# Designing a minibinder against a bacterial IS200-like transposase domain

The binder covers a helix and a neighbouring loop on its target, a bacterial transposase IS200-like domain-containing protein. This surface mixes positively charged side chains with hydrophobic ones. All structures and binding outcomes here come from computational prediction, and none is measured.

Target sequence: MIETYKTYSHTPPHLYRPGAKYFITASTFRKKKLFDDKAKEKLFSSLLKSCKNNGWELEDWVILDNHYHMMLTAPQDKMNLSKFIAEYHKFTAIFIKKNNPEAISLPRIFDNYWDACISYEKSYYARLNYIYYNPVKHGCTQKAEDYIWGSLYTRYRDNKVYIERLRKEFPFDKIDIEDDY

Starting binder, 71 residues: MEYTEEELRIIVLEYIGDFIDKNGKENASFEDYLKFMEENGLEDFVEELKKDPKATKEFEKLFKEALKEYK

Folding the sequences together gives this model.
């Protein structure tokens, strides 16, 4: 019951700010592990295409087997968050249903998504750390920089000073993340 | 571009649950479903669909089947 209305009631249009930072969380239907390697590739390429089409800039991301977290910069001149997300979710859902036998019988691929507009520097960096360490939290890897399906690996895996400083200065264990498990 | 019947079915199923949660199953119409999709970021898909009467008829059929089978 409370689960269904979190998606809509916690994303009011009046909090949308052009150029602002948005933290996005989404999960698969009932948290099923539907994002195999090919699905992660499709999700990421669809995301990049939707960013280009809708004016969003992808800053940081991580894609796990049943959910993802992303930090994005909203476009300056448009209120199109739902269009942006729906676009890459649609193409990814089609791909997964066509290529994953376990997905064929499911009613849908994606459950709800959650967004948060980030106004404060401390909250922003704490959420970056949450993105980076989410694979460790979920037992996918022992070292955050070893998880290949995210921006930490892609951009910063060899920058120990950045990794250690960010973790130390911006703890993330007390931030309120929607759909955190 | 063009969607196969299988792809149209996948799309119907992806969004029908949220539509029913918001609209209720009673008095749910195809027109209300298309409006729901437009309001939830799929306006380009709906526009493309409406340009193809054959695809629209197939999508309506798939919606009615999915609605009947829901729950």

Each round mutates the template, meaning the best binder so far.

## Round 1

Problem: V12F, E43K and D44E come together. In the binder, Val12 of helix 1 has no steady target contact, while Glu43 and Asp44 of helix 3 meet target Lys83 through packing and a salt bridge, respectively. What follows?

Solution: The variant is a far poorer predicted binder, with no reliable placement on the target. Lys43 may repel target Lys83, though the other mutations could contribute. The starting design remains the template.

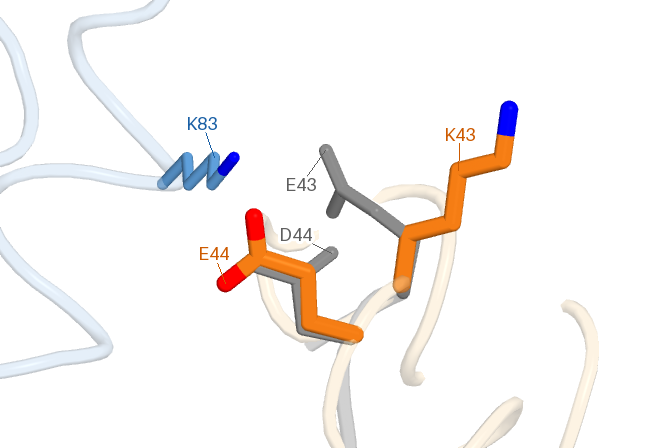
D44E and E43K overlaid on the template's pose near target Lys83, with old side chains gray, new ones orange and target residues blue. These views use one predicted model apiece and draw its polar contacts as dashes; the discussion ignores those that don't recur across predictions.

## Round 2

Problem: In binder helix 1, Ile10 rests against target Ile94 and Lys97. Binder Glu14 touches target Ala93, Arg108 and Ile109, and hydrogen-bonds to the backbone of Ile109 and Phe110. How do I10F and E14W fare?

Solution: The pair is predicted to be severely damaging, and no dependable complex emerges. Tryptophan cannot reproduce a carboxylate's hydrogen bonds, and both aromatic rings may crowd the interface.

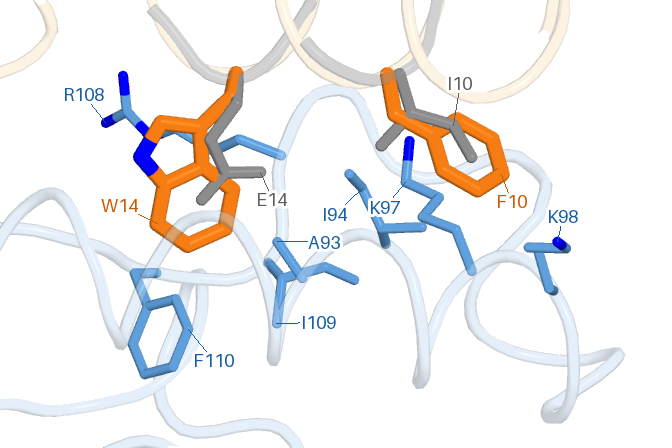
E14W and I10F overlaid on the template's pose, with target Ile94, Lys97, Ile109 and Phe110.

## Round 3

Problem: Binder Glu7 touches target Ile94 and forms a salt bridge with Lys98. Binder Glu14 holds the target loop, and Gly41, in a binder loop, grazes target Ser82, Lys83 and Ala86. What do E7R, E14N and G41I do?

Solution: They give a much poorer predicted binder whose position is uncertain. Arginine probably repels target Lys98, and asparagine may be too short to reach the loop backbone.

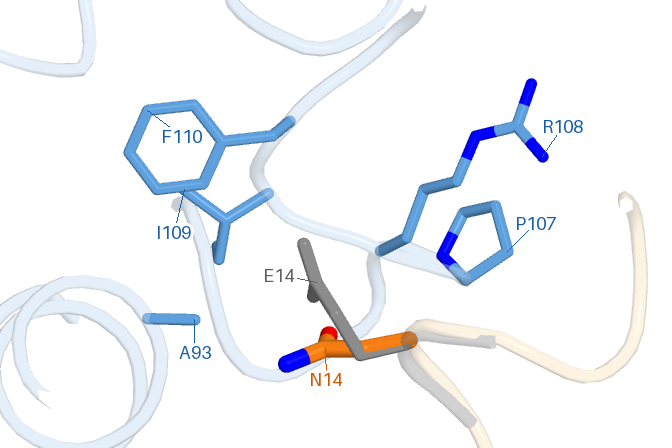
E14N overlaid on the template's pose beside target Arg108, Ile109 and Phe110.

## Round 4

Problem: E14M, G41Y and L42Q replace the binder's backbone-bonding glutamate, its loop glycine and a helix 3 leucine that lies against target Ala86. What is the effect?

Solution: Heavy damage is predicted, with no clear binding arrangement. Methionine has roughly glutamate's reach without its hydrogen-bonding oxygens, while glutamine makes a hydrophobic contact polar. Either could matter, as could losing glycine.

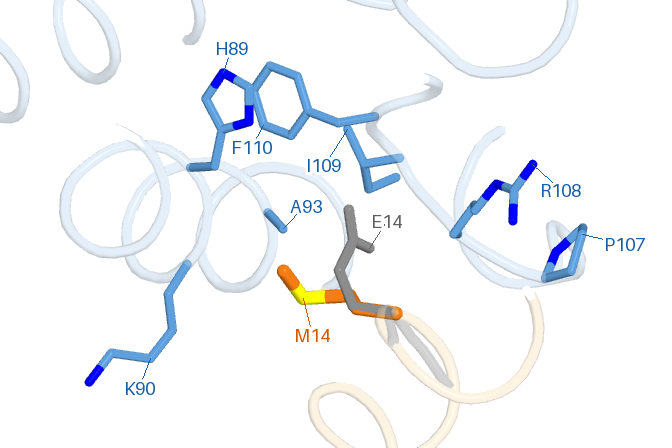
E14M overlaid on the template's pose among target Ala93, Arg108, Ile109 and Phe110.

## Round 5

Problem: D21E lengthens an acid in binder helix 1, and S29T adds a methyl group in a binder loop. Neither original residue steadily touches the target. How does the design respond?

Solution: It is a better predicted binder and becomes the template. The new residues make no steady target contact either, so the contacts do not explain the gain.

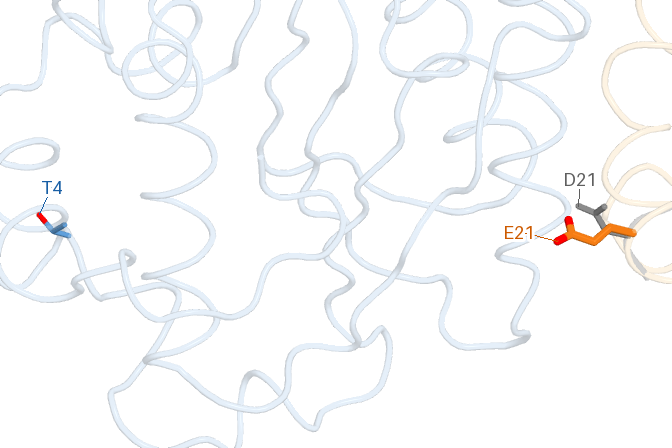
D21E, with target Thr4.

## Round 6

Problem: Binder Leu13, in helix 1, brushes target Pro107 and Arg108, while binder Glu65, in helix 4, has no lasting target contact. What comes of L13Q and E65K?

Solution: The pair is predicted to be advantageous, and both mutations are carried forward. Binder Gln13 hydrogen-bonds to target Lys97, whereas binder Lys65 finds no steady partner. An amide plausibly suits this charged edge better than leucine, but its effect is not isolated.

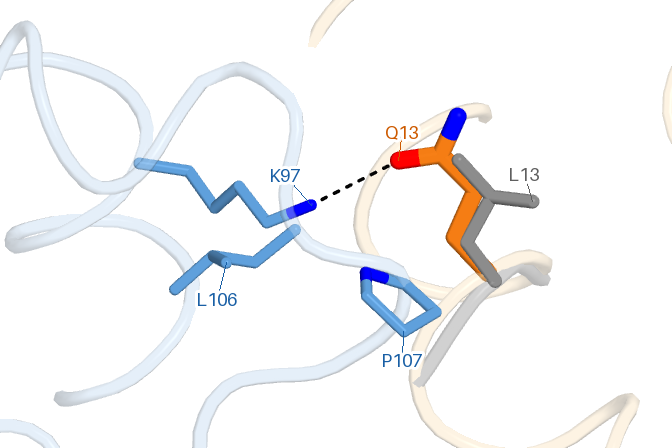
L13Q, with target Lys97, Leu106 and Pro107.

## Round 7

Problem: I10V shortens the binder side chain lying on target Ile94 and Lys97. G41K replaces the glycine skimming target Ser82, Lys83 and Ala86. Do they help or hurt?

Solution: This is a far poorer predicted binder, lacking a trustworthy pose. Valine may leave a packing gap, and the added lysine may be repelled by target Lys83.

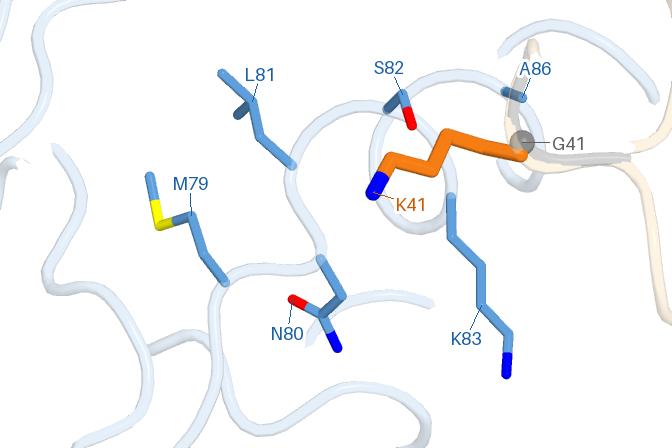
G41K overlaid on the template's pose near target Ser82, Lys83 and Ala86.

## Round 8

Problem: E2D, R9E and E58I alter the binder's opening loop, helix 1 and helix 4, at positions without steady target contacts. What happens?

Solution: The result is a better predicted binder, and all three join the template. None gains a steady target contact. Removing an arginine might suit the positive target surface, but the contacts offer no explanation.

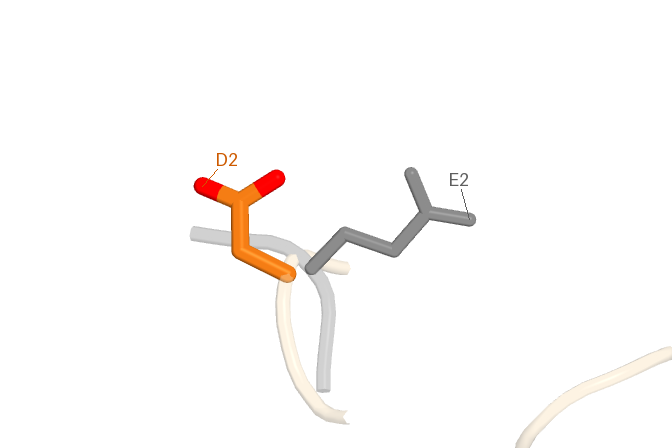
E2D, with no target residue close enough to draw.

## Round 9

Problem: Tyr3, in the binder's opening loop, hydrogen-bonds to target Lys90 and leans on Ile94. Binder Gly41 lightly touches the target helix. How do Y3E and G41Y perform?

Solution: They are predicted to be very damaging, leaving the binder without a convincing placement. Glutamate could attract lysine but probably cannot replace the ring's packing. Tyrosine may also fit badly in glycine's place.

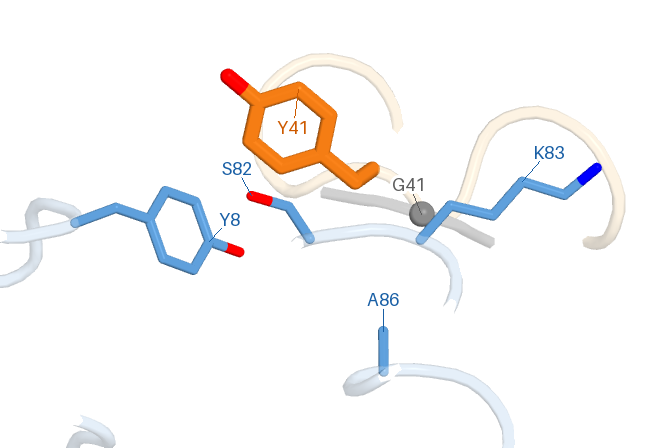
G41Y, with target Tyr8, Ser82, Lys83 and Ala86.

## Round 10

Problem: Binder Glu7 now lies against target Ile94 and Lys98, keeping its salt bridge to the latter. Asn40, in binder helix 2, grazes target Ser82 and Ala86. What do E7M and N40Q change?

Solution: The variant is a much poorer predicted binder. Met7 keeps the contact with target Ile94 but loses Lys98, while binder Gln40 touches as lightly as before. Binder Leu42 gains packing against target Lys90. The lost salt bridge is the likeliest cause, although N40Q may contribute.

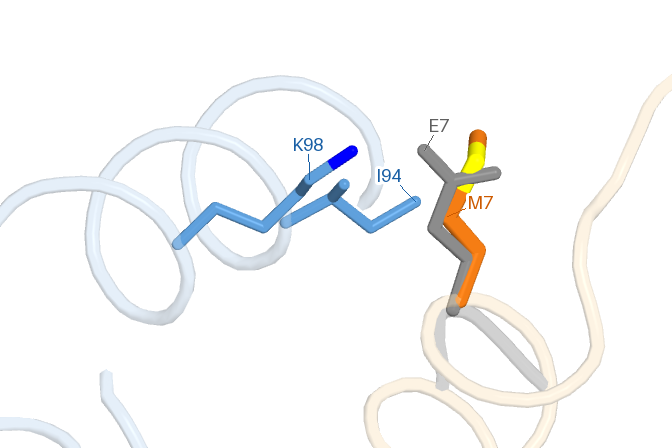
E7M, with target Ile94 and Lys98.

## Round 11

Problem: E7V, I11V and E14V line binder helix 1 with valines. The glutamates engage target Lys98 and the loop backbone, and the isoleucine sits against target Lys90 and Ile94. How does this face fare?

Solution: The prediction is severe damage, with no settled pose. Valine is shorter, cannot make the glutamates' polar contacts and is a weak helix former, so several losses may combine.

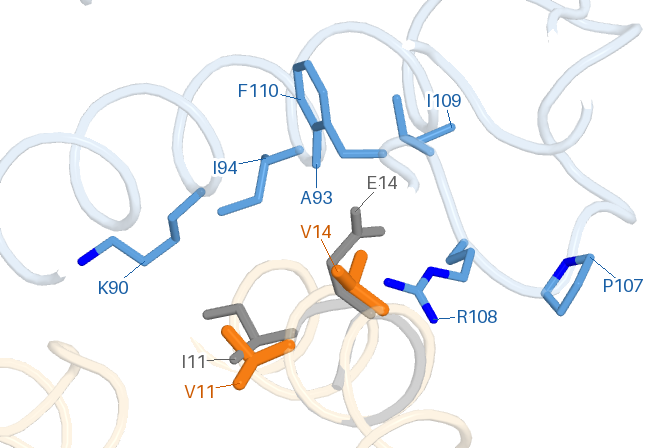
E14V and I11V overlaid on the template's pose, with target Lys90, Ile94, Ile109 and Phe110.

## Round 12

Problem: Binder Glu14 bonds to the target loop, while binder Tyr15 brushes target Ala86 and Lys90, and binder Gly41 skims the same helix. What results from E14H, Y15Q and G41D?

Solution: A far poorer predicted binder results, and it cannot be placed reliably. Histidine probably disrupts the backbone hydrogen bonds, and any attraction between the new aspartate and target Lys83 fails to compensate.

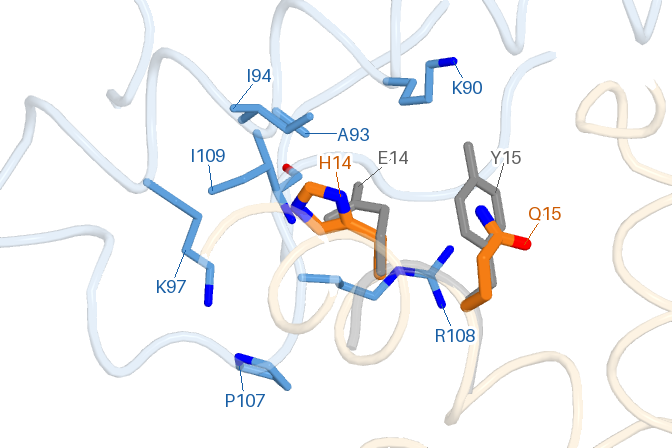
E14H and Y15Q overlaid on the template's pose near target Lys90, Arg108 and Ile109.

## Round 13

Problem: In binder helix 2, Glu39 and Asn40 both graze target Ser82, and the asparagine also reaches target Ala86. What do E39P and N40H do?

Solution: They are predicted to be strongly damaging. Those light contacts persist, but binder Glu43 no longer rests against target Lys83. Proline lacks a backbone amide hydrogen and may distort the helix end, shifting the residues that follow.

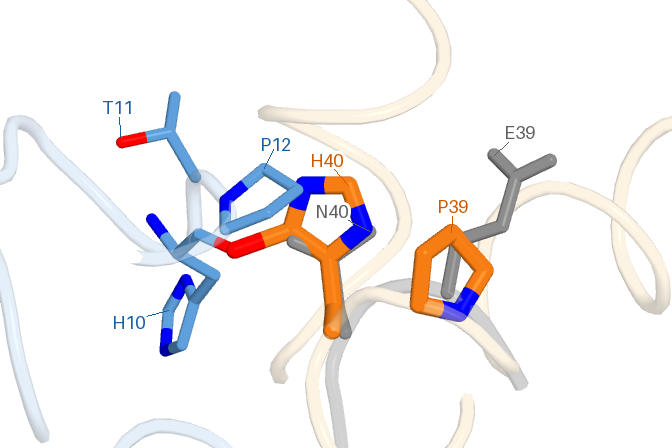
N40H and E39P, with target His10, Thr11 and Pro12.

## Round 14

Problem: E14R reverses the binder charge facing the backbone of target Ile109 and Phe110. G41S adds a small side chain where glycine brushes the target helix. What is the outcome?

Solution: The design is a much poorer predicted binder with no credible pose. Arginine's side chain donates hydrogen bonds where glutamate's accepts them, which likely mismatches the loop. Losing glycine may also matter.

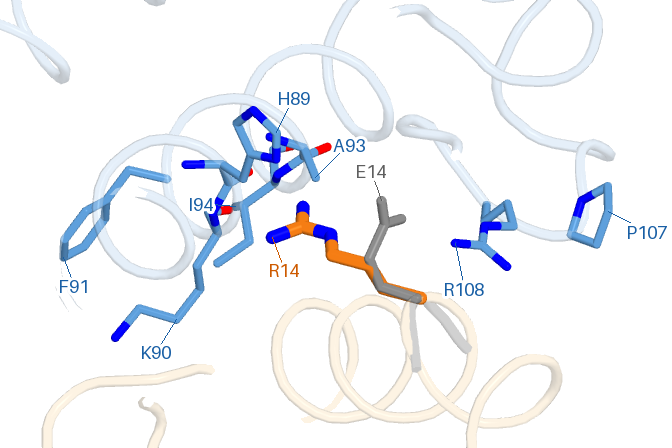
E14R overlaid on the template's pose among target Lys90, Ala93, Pro107 and Arg108.

## Round 15

Problem: Y15F removes the hydroxyl from a binder residue lightly touching target Ala86 and Lys90. D44L replaces the acid paired with target Lys83. How does the variant compare?

Solution: It is a far poorer predicted binder, and its placement is unresolved. Leucine cannot form the salt bridge, a plausible cause, though a role for the hydroxyl is not excluded.

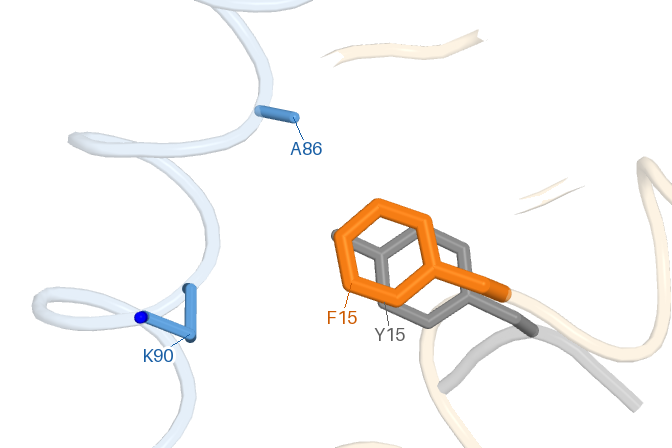
Y15F, with target Ala86 and Lys90.

## Round 16

Problem: E39K and E43K reverse two binder charges, the first just touching target Ser82 and the second lying against target Lys83. What follows?

Solution: The pair is predicted to be damaging, and the template stands. In the binder, Lys39 still grazes target Ser82, Lys43 has no steady contact, and Glu14 regains packing against target Ala93. Repulsion from target Lys83 is plausible. The loss is smaller than in round 1, hinting that V12F or D44E adds harm there.

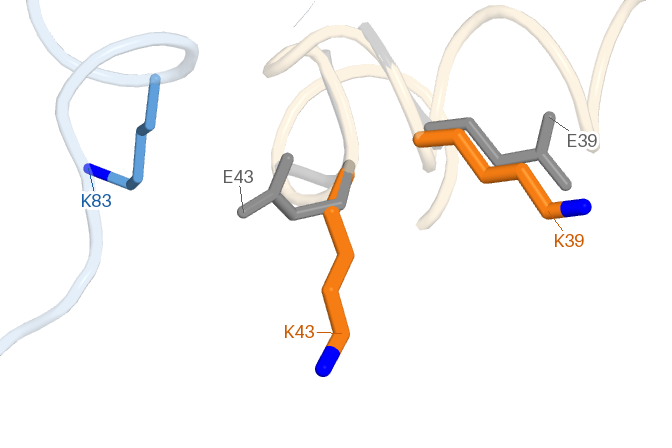
E43K and E39K, with target Lys83.

## What this target wants from a binder

The best design comes from round 8 and carries E2D, R9E, L13Q, D21E, S29T, E58I and E65K. It is a far better predicted binder than the start, with a confidently modelled interface.

Final sequence: MDYTEEELEIIVQEYIGDFIEKNGKENATFEDYLKFMEENGLEDFVEELKKDPKATKIFEKLFKKALKEYK

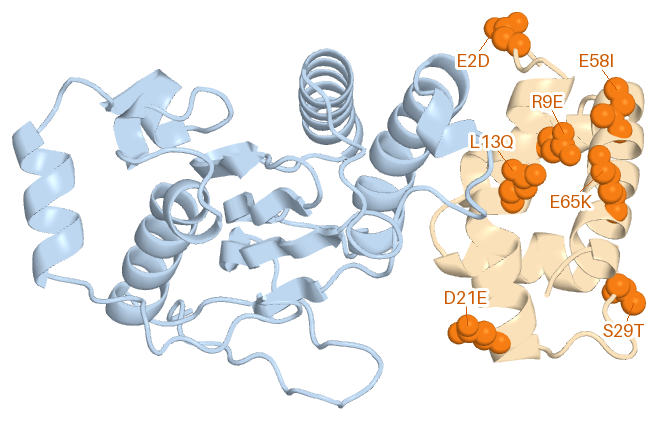
The final complex, with the target pale blue, the binder pale orange and side chains that differ from the start as orange spheres.

The predictions favor a hydrophobic centre bordered by acids. Binder Tyr3, Ile10 and Ile11 gather around target Ile94, and binder Leu42 covers target Ala86. Binder Glu7, Asp18 and Asp44 form salt bridges with target Lys98, Arg108 and Lys83, respectively, with binder Glu43 also resting on that last lysine. Hydrogen bonds join binder Tyr3 to target Lys90, binder Gln13 to target Lys97, and binder Glu14 to the target loop's backbone.

They disfavor removing interface acids, placing positive charges near target lysines, resizing the central isoleucines and putting proline in helix 2. Every variant replacing binder Glu14 or Gly41 is a far poorer predicted binder, although no mutation is tested alone. Overall, the predictions favor preserving these positions and making changes at the rim of the interface or beyond it.